The surface this binder covers is made mostly of beta strands, with a small helical patch, on a YtkA-like domain-containing protein from Oceanospirillaceae. The binder is a helical miniprotein of 75 residues. Every structure here is a computer model, and every binding outcome is predicted from those models rather than measured.

Target sequence: MNVLKALILLFIVFSRVNAEGVTQSQLPVSERFYSDRLDLQVEIRAVEHFMAINQLQHWNVSLMRLDGTPIVIESLTFDGGMPAHRHGLPTTPKVVVAESGAEIRGIRFSMPGVWRLVLGIETKDTGVILQFETDLRYGQAPSFISAEFREL

Starting binder: DDERRRRREEAKRAIRDLFDEVARVEAAPRSLSERVRAVLLESMLQELEEEYEDEDDEEVEDQLRRLSRRLDALQ

The two are predicted to dock like this:
Amino acid sequence: MNVLKALILLFIVFSRVNAEGVTQSQLPVSERFYSDRLDLQVEIRAVEHFMAINQLQHWNVSLMRLDGTPIVIESLTFDGGMPAHRHGLPTTPKVVVAESGAEIRGIRFSMPGVWRLVLGIETKDTGVILQFETDLRYGQAPSFISAEFREL
Amino acid sequence: DDERRRRREEAKRAIRDLFDEVARVEAAPRSLSERVRAVLLESMLQELEEEYEDEDDEEVEDQLRRLSRRLDALQ
Repeated sequence: MNVLKALILLFIVFSRVNAEGVTQSQLPVSERFYSDRLDLQVEIRAVEHFMAINQLQHWNVSLMRLDGTPIVIESLTFDGGMPAHRHGLPTTPKVVVAESGAEIRGIRFSMPGVWRLVLGIETKDTGVILQFETDLRYGQAPSFISAEFREL
Repeated sequence: DDERRRRREEAKRAIRDLFDEVARVEAAPRSLSERVRAVLLESMLQELEEEYEDEDDEEVEDQLRRLSRRLDALQ
């Protein structure tokens, strides 16, 4: 009966995959990351779909205190890759810093799977690195495995 | 066998590539860029360490330890 149970599980998985093709609208436009220790939150807002696979993306990044008080970003660096595949981003994103935050242009995630992303943010008074790891799948909201802030 | 030899050769290539990436970061002029890239390379090193944790090649183990020390120095 183990073989029969395995076949039933395979059909169940197959049926769910087919239904997921209808859920394109479930992709988010933004995500927030918090650090109680540093009294900070980072919001990443995509122009279209946050973390869409193999589509050119543009992000707007905001830095705030936990109470919502905005913090001016003086510089931002962004990098990423797939550690299990030992490759980076397929593009070289460009950062534009403005009074209201930073824009990262030309982001592309070339394939599904686990990506590690790293944001380095400098302000007048401090610096922080935000790193997070997410498992990307077609037609699904990103699943965050980890997120971590470090002081510079 | 041939599979074990391929895995060891793959490990040595991956380690060499990571040494090259670390060297580029060590030579970079921007401190924020250097720190950000080093954080990403730590993740790649961690994956290599997990992939080869049961490897009994002393050279591989020593090279992974050396990479870890150099990345720690960038922090």

Most of the contact comes from the binder's second helix. Each design is made from the working design, the best so far, and compared with it. Substitutions are always in the binder, and the target's residues are marked as such.

Binder Ser43 lies against target Pro83 and hydrogen-bonds to target Arg116. Does changing serine 43 to proline lose or gain affinity? It is predicted to lose affinity. Proline touches both residues but has no hydroxyl to offer. Target Arg116 finds other partners in binder Glu42 and the Val39 backbone, which apparently do not make up for the lost bond and the likely strain of a mid-helix proline.

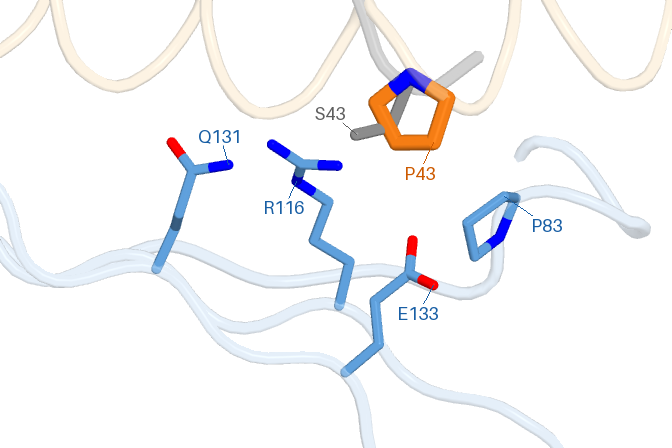
Serine 43 to proline near target Pro83 and Arg116, with the old side chain gray, the new one orange and target residues blue. Throughout, dashed lines are the polar contacts of just the one model drawn; some don't hold up in repeat predictions, and the text doesn't count them.

Binder Val36 rests on target Thr77, Asp79 and Val118, and Leu48 on target Arg86. How do valine 36 to isoleucine and leucine 48 to tryptophan affect the design? It probably underperforms the working design. Isoleucine adds target Phe78 and Ile129 to its neighbours, while tryptophan stays on Arg86. More contact need not mean a better fit, though either substitution could be responsible.

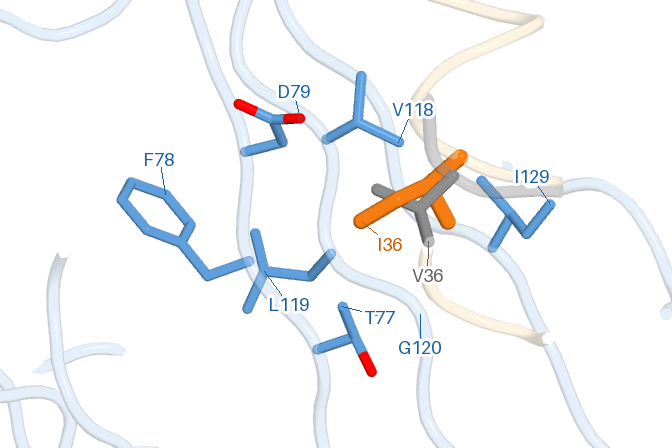
Valine 36 to isoleucine among target Thr77, Phe78, Asp79, Val118 and Ile129.

Binder Val39 meets target Val118, Ile129, Gln131 and Arg150. Is binding tighter or looser after valine 39 to isoleucine? Neither, really, in the prediction. Isoleucine gives up Gln131 and Arg150 but keeps Val118 and Ile129, suggesting that this hydrophobic pair matters most here. Valine stays.

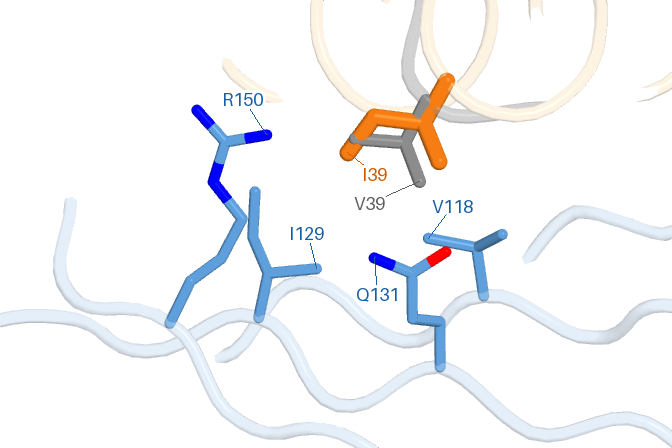
Valine 39 to isoleucine beside target Val118, Ile129, Gln131 and Arg150.

Binder Glu51 forms a salt bridge with target Arg86. Is binding lost with glutamate 51 to aspartate? No, it is predicted to be preserved. The shorter acid still makes the bridge, so charge seems to matter more than reach. With nothing gained, glutamate stays.

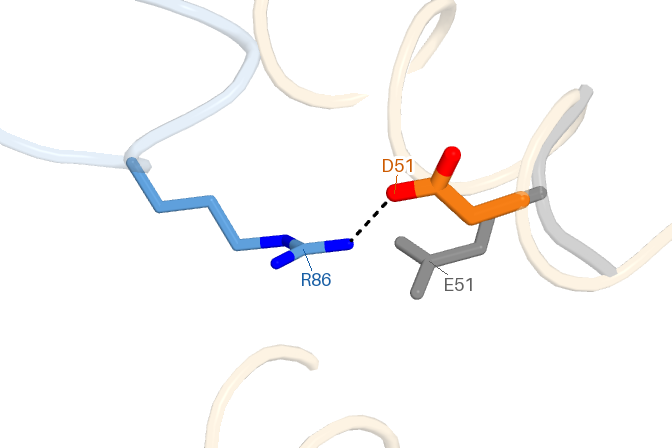
Glutamate 51 to aspartate with target Arg86.

Binder Arg35 leans on target Leu152. What does arginine 35 to lysine do to complex formation? It is predicted to leave it essentially unaffected. Lysine keeps the contact, probably because it too has a long hydrocarbon stem, although binder Val39 slips off target Arg150. Arginine stays.

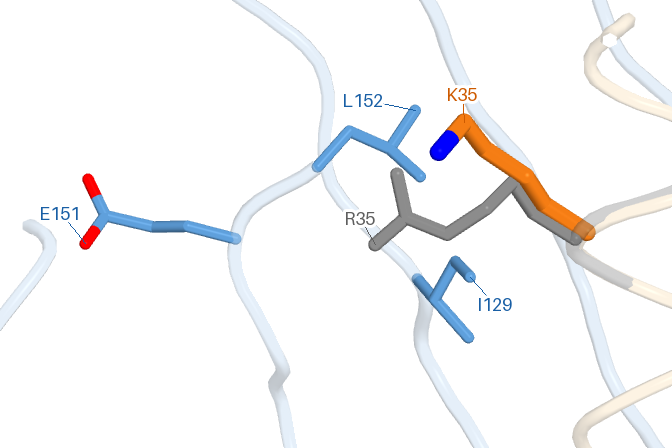
Arginine 35 to lysine near target Ile129 and Leu152.

Binder Met44 touches target Pro83, next to Ser43 and its bond to target Arg116. Do serine 43 to proline and methionine 44 to tryptophan make the association less stable? Yes, it is predicted to be far less stable. The serine's hydrogen bond goes, tryptophan sits on target Arg86 instead of Pro83, and binder Glu51 loses its bridge to that arginine. The drop exceeds that with proline alone, so the large ring probably adds a cost of its own.

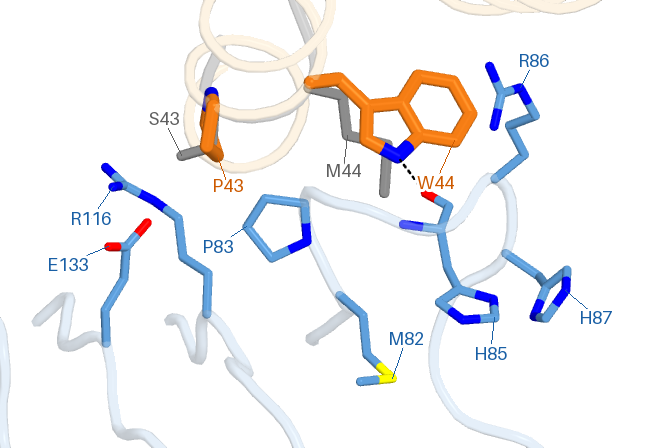
Serine 43 to proline and methionine 44 to tryptophan near target Pro83, Arg86 and Arg116.

Binder Leu32 nestles among target Thr77, Gly120, Glu122 and Leu152, while Leu48 meets target Arg86. Is affinity lost or gained with leucine 32 to glutamine and leucine 48 to tryptophan? A large loss is predicted. The model cannot place the binder reliably, so no new contacts can be read. A polar amide may suit the leucine's sheltered site poorly, but the tryptophan could share the blame.

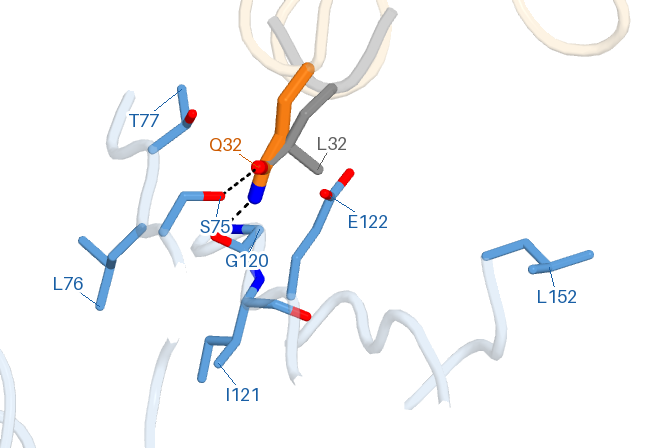
Leucine 32 to glutamine with target Thr77, Gly120, Glu122 and Leu152.

Binder Leu40 covers target Gly80 and touches target Arg116. How does leucine 40 to arginine compare with the working design? It probably underperforms it by a wide margin. The new arginine bridges to target Asp79, but binder Arg37 loses its own bridge there, and Met44 leaves target Pro83. The design seems merely to trade one salt bridge for another while giving up a hydrophobic side chain.

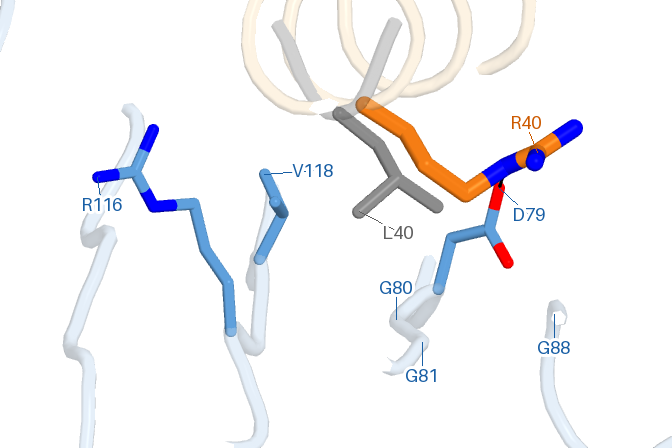
Leucine 40 to arginine near target Asp79, Gly80 and Arg116.

Binder Ala14, on the first helix, touches target Arg86, and Leu32 lies by target Thr77, Gly120, Glu122 and Leu152. Tighter or looser after alanine 14 to leucine and leucine 32 to methionine? Predicted binding is about the same. Leu14 remains against Arg86, and methionine exchanges Thr77 for target Ile129. Position 32 appears to accept another flexible hydrophobic residue, but neither substitution is kept.

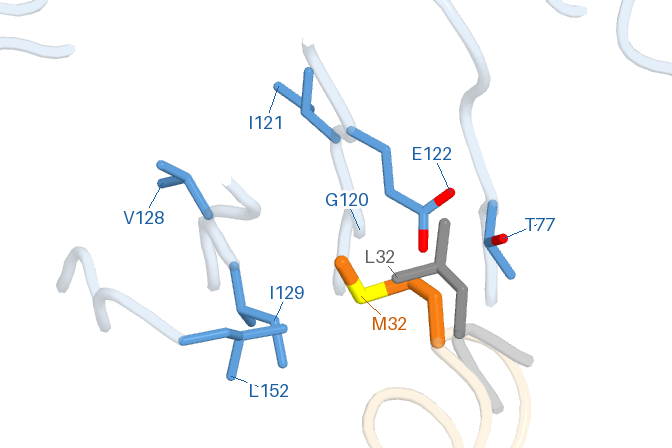
Leucine 32 to methionine among target Thr77, Gly120, Glu122, Ile129 and Leu152.

Binder Glu42 pairs with target Arg150, and Met44 rests on target Pro83. Is binding lost with glutamate 42 to proline and methionine 44 to tyrosine? Yes, predicted binding declines. Tyrosine keeps Pro83 and reaches target Arg86, while proline has no lasting partner. The lost salt bridge, a strained helix and the bulky ring are all plausible causes.

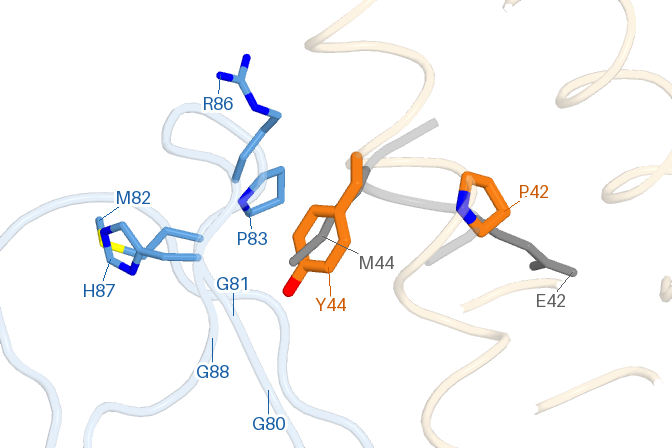
Methionine 44 to tyrosine and glutamate 42 to proline, with target Gly81, Pro83 and Arg86.

Binder Arg35 contacts target Leu152, and Ser43 contacts target Pro83 and Arg116. What follows for the complex from arginine 35 to phenylalanine and serine 43 to tryptophan? Its formation is predicted to be disfavoured. Phenylalanine spreads over target Ile129, Arg150 and Leu152, and tryptophan over target Arg116, Val118 and Gln131. However, the serine's hydrogen bond is gone and binder Val39 loses Gln131 and Arg150, so the rings may be crowding out existing contacts.

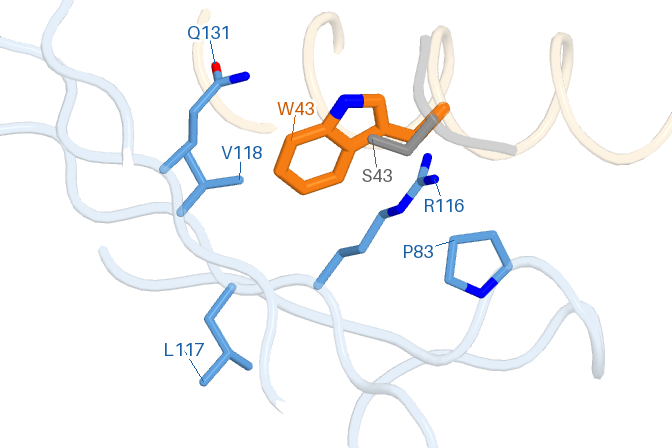
Serine 43 to tryptophan near target Pro83, Arg116, Val118 and Gln131.

Binder Asp17 has no regular partner on the target, while Glu47 lies against target Pro83 and Ala84. Do aspartate 17 to asparagine and glutamate 47 to glutamine make the association less stable? No, it is predicted to become more stable. Asn17 remains out of contact and Gln47 keeps the same neighbours, but binder Met44 now also reaches target Gly81 and Met82, and Leu40 touches target Asp79. A neutral amide may be easier than a charge to settle against proline and alanine, though the two substitutions cannot be separated. Both enter the working design.

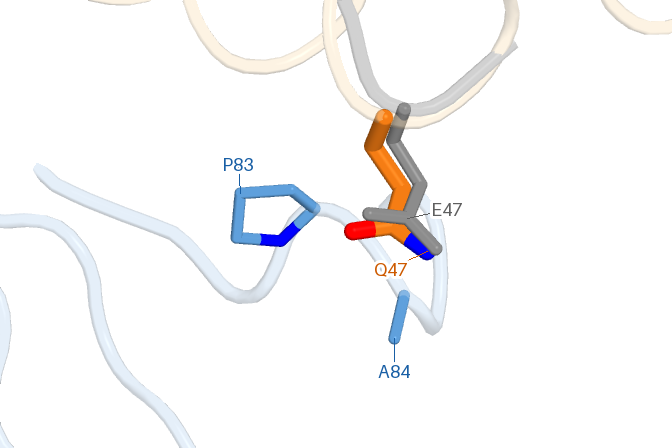
Glutamate 47 to glutamine against target Pro83 and Ala84.

Binder Ala14 sits by target Arg86, and Gln47 by target Pro83 and Ala84. Do alanine 14 to glutamate and glutamine 47 to isoleucine lose or gain affinity? They are predicted to lose a great deal. Glu14 makes a salt bridge with Arg86 and isoleucine keeps both neighbours, yet binder Met44 shifts from target Gly81 and Met82 toward Arg86. Either substitution might unsettle this end of the interface.

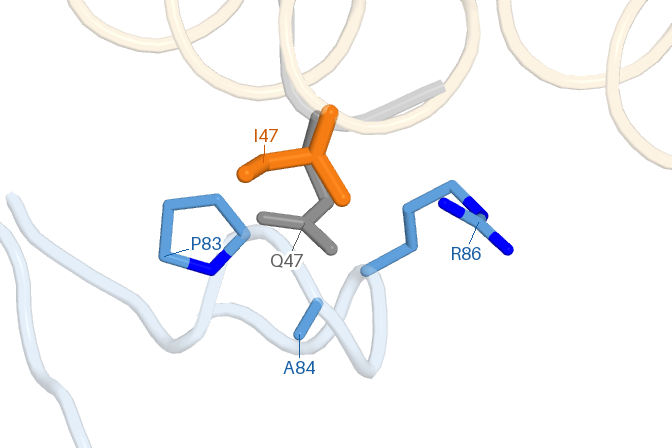
Glutamine 47 to isoleucine near target Pro83, Ala84 and Arg86.

Binder Glu42 bridges to target Arg150, and Leu48 now only grazes target Arg86. How does the binder fare with glutamate 42 to aspartate and leucine 48 to serine? It probably falls far short of the working design. Serine hydrogen-bonds to Arg86, but aspartate loses the bridge, and binder Leu32, Val39 and Met44 each shed some contact. Position 42 may need glutamate's reach, and losing the leucine could also weaken the binder's own fold.

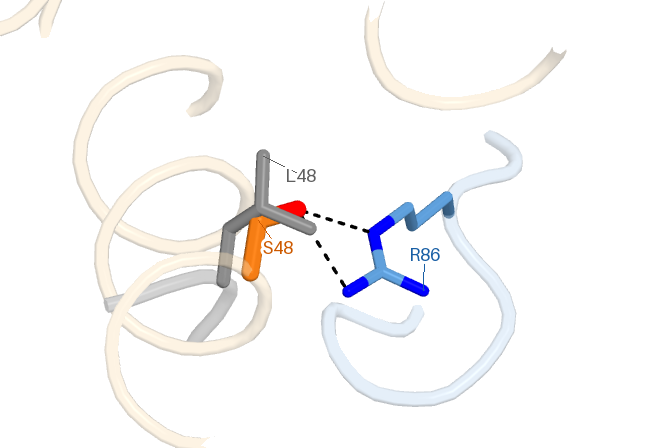
Leucine 48 to serine with target Arg86.

Binder Arg37 forms a salt bridge with target Asp79, and Gln47 meets target Pro83 and Ala84. Tighter or looser after arginine 37 to threonine and glutamine 47 to leucine? Much looser, by prediction. Threonine hardly reaches Asp79, and although leucine keeps its neighbours, binder Met44 again leaves target Gly81 and Met82. The missing bridge is a likely cost. Both designs with a hydrophobic residue at 47 share the Met44 shift, hinting that glutamine suits the position better.

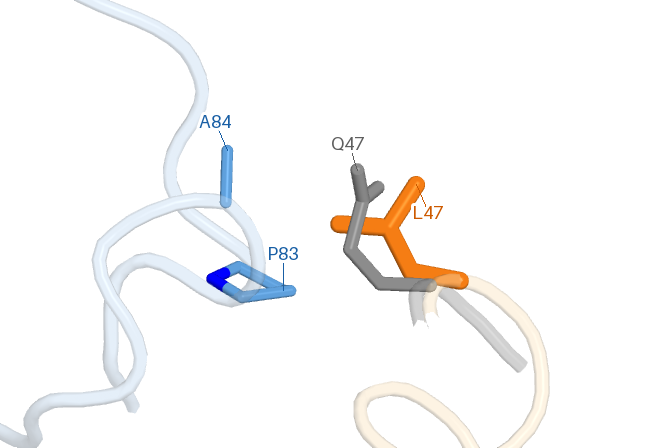
Glutamine 47 to leucine against target Pro83 and Ala84.

Binder Ser33, early in the second helix, just brushes target Thr77. Is binding lost with serine 33 to proline? No, a gain is predicted. The ring makes firmer contact with Thr77, and binder Leu32 extends to target Ser75. Proline is often comfortable in a helix's first turn, where its missing backbone hydrogen costs little, and it may stiffen this end. The proline joins the working design.

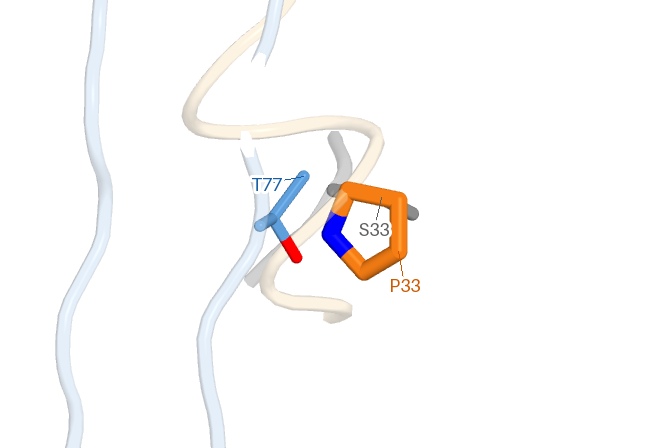
Serine 33 to proline beside target Thr77.

Binder Arg13 makes no lasting contact with the target, while Met44 lies along target Gly81, Met82 and Pro83. What do arginine 13 to glutamine and methionine 44 to tryptophan do to complex formation? It is predicted to be disfavoured. Gln13 stays clear of the target, and tryptophan trades Gly81 and Met82 for target Arg86 and His87. Every aromatic tried at 44 reaches Arg86 in a poorer design, which suggests a preference for slender methionine, although none was tried alone.

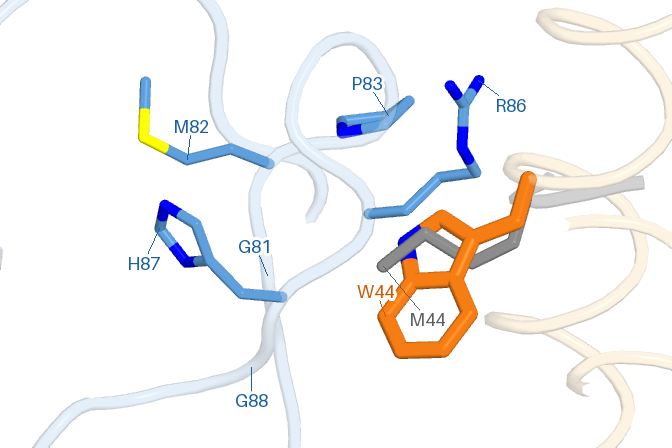
Methionine 44 to tryptophan among target Gly81, Met82, Pro83, Arg86 and His87.

In the current working design, binder Ser43 still hydrogen-bonds to target Arg116. Does serine 43 to proline make this association less stable? Yes, it is predicted to be less stable. Proline touches target Pro83 and Arg116 without that bond, while binder Leu32 loses target Ser75 and Leu76, and Met44 loses target Met82. A mid-helix proline probably disturbs the fit well beyond its own position.

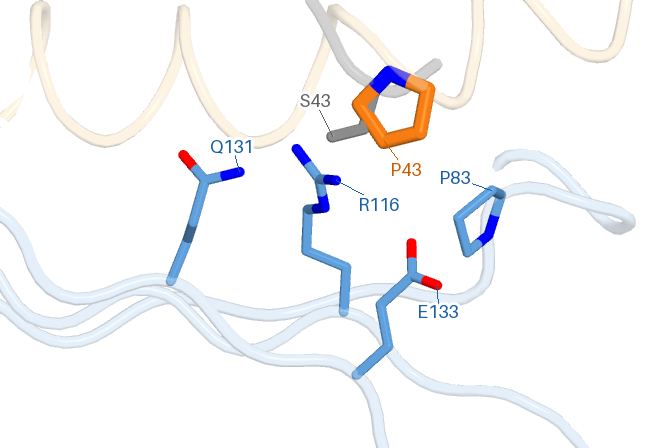
Serine 43 to proline with target Pro83, Arg116, Gln131 and Glu133.

The best design overall carries aspartate 17 to asparagine, serine 33 to proline and glutamate 47 to glutamine. It is predicted to bind far better than the starting binder, and its interface is modelled with confidence.

Final binder: DDERRRRREEAKRAIRNLFDEVARVEAAPRSLPERVRAVLLESMLQQLEEEYEDEDDEEVEDQLRRLSRRLDALQ

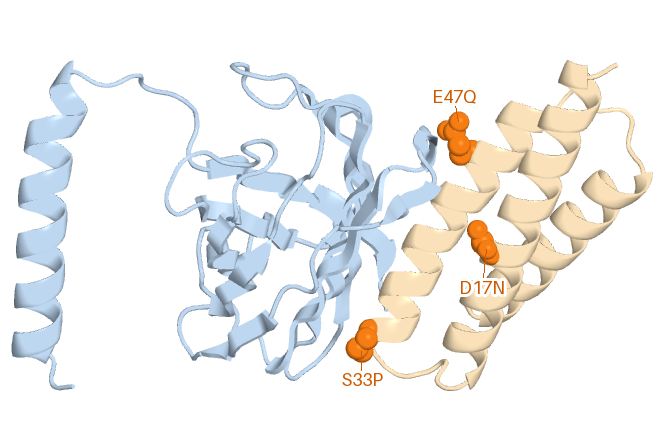
The whole final complex, with the target pale blue, the binder pale orange and the side chains that differ from the start as orange spheres.

The predictions favour a helix that lays moderately sized hydrophobic side chains along the target's strands. That means leucine or methionine at binder position 32 near target Gly120 and Leu152, valine at 36 and valine or isoleucine at 39 over target Val118, and leucine at 40 over target Gly80. Proline suits position 33, against target Thr77. Around the target's Pro83, the favoured design has methionine at 44 and neutral, polar glutamine at 47.

Polar contacts complete the interface: binder Arg37 with target Asp79, binder Glu42 with target Arg150, binder Ser43 with target Arg116, and either acid at binder position 51 with target Arg86. The predictions argue most directly against proline at 43 and arginine at 40. Less certainly, since these came in pairs, they discourage aromatic rings at 43, 44 and 48, glutamine at 32, hydrophobic residues at 47, and shorter side chains at 37 and 42.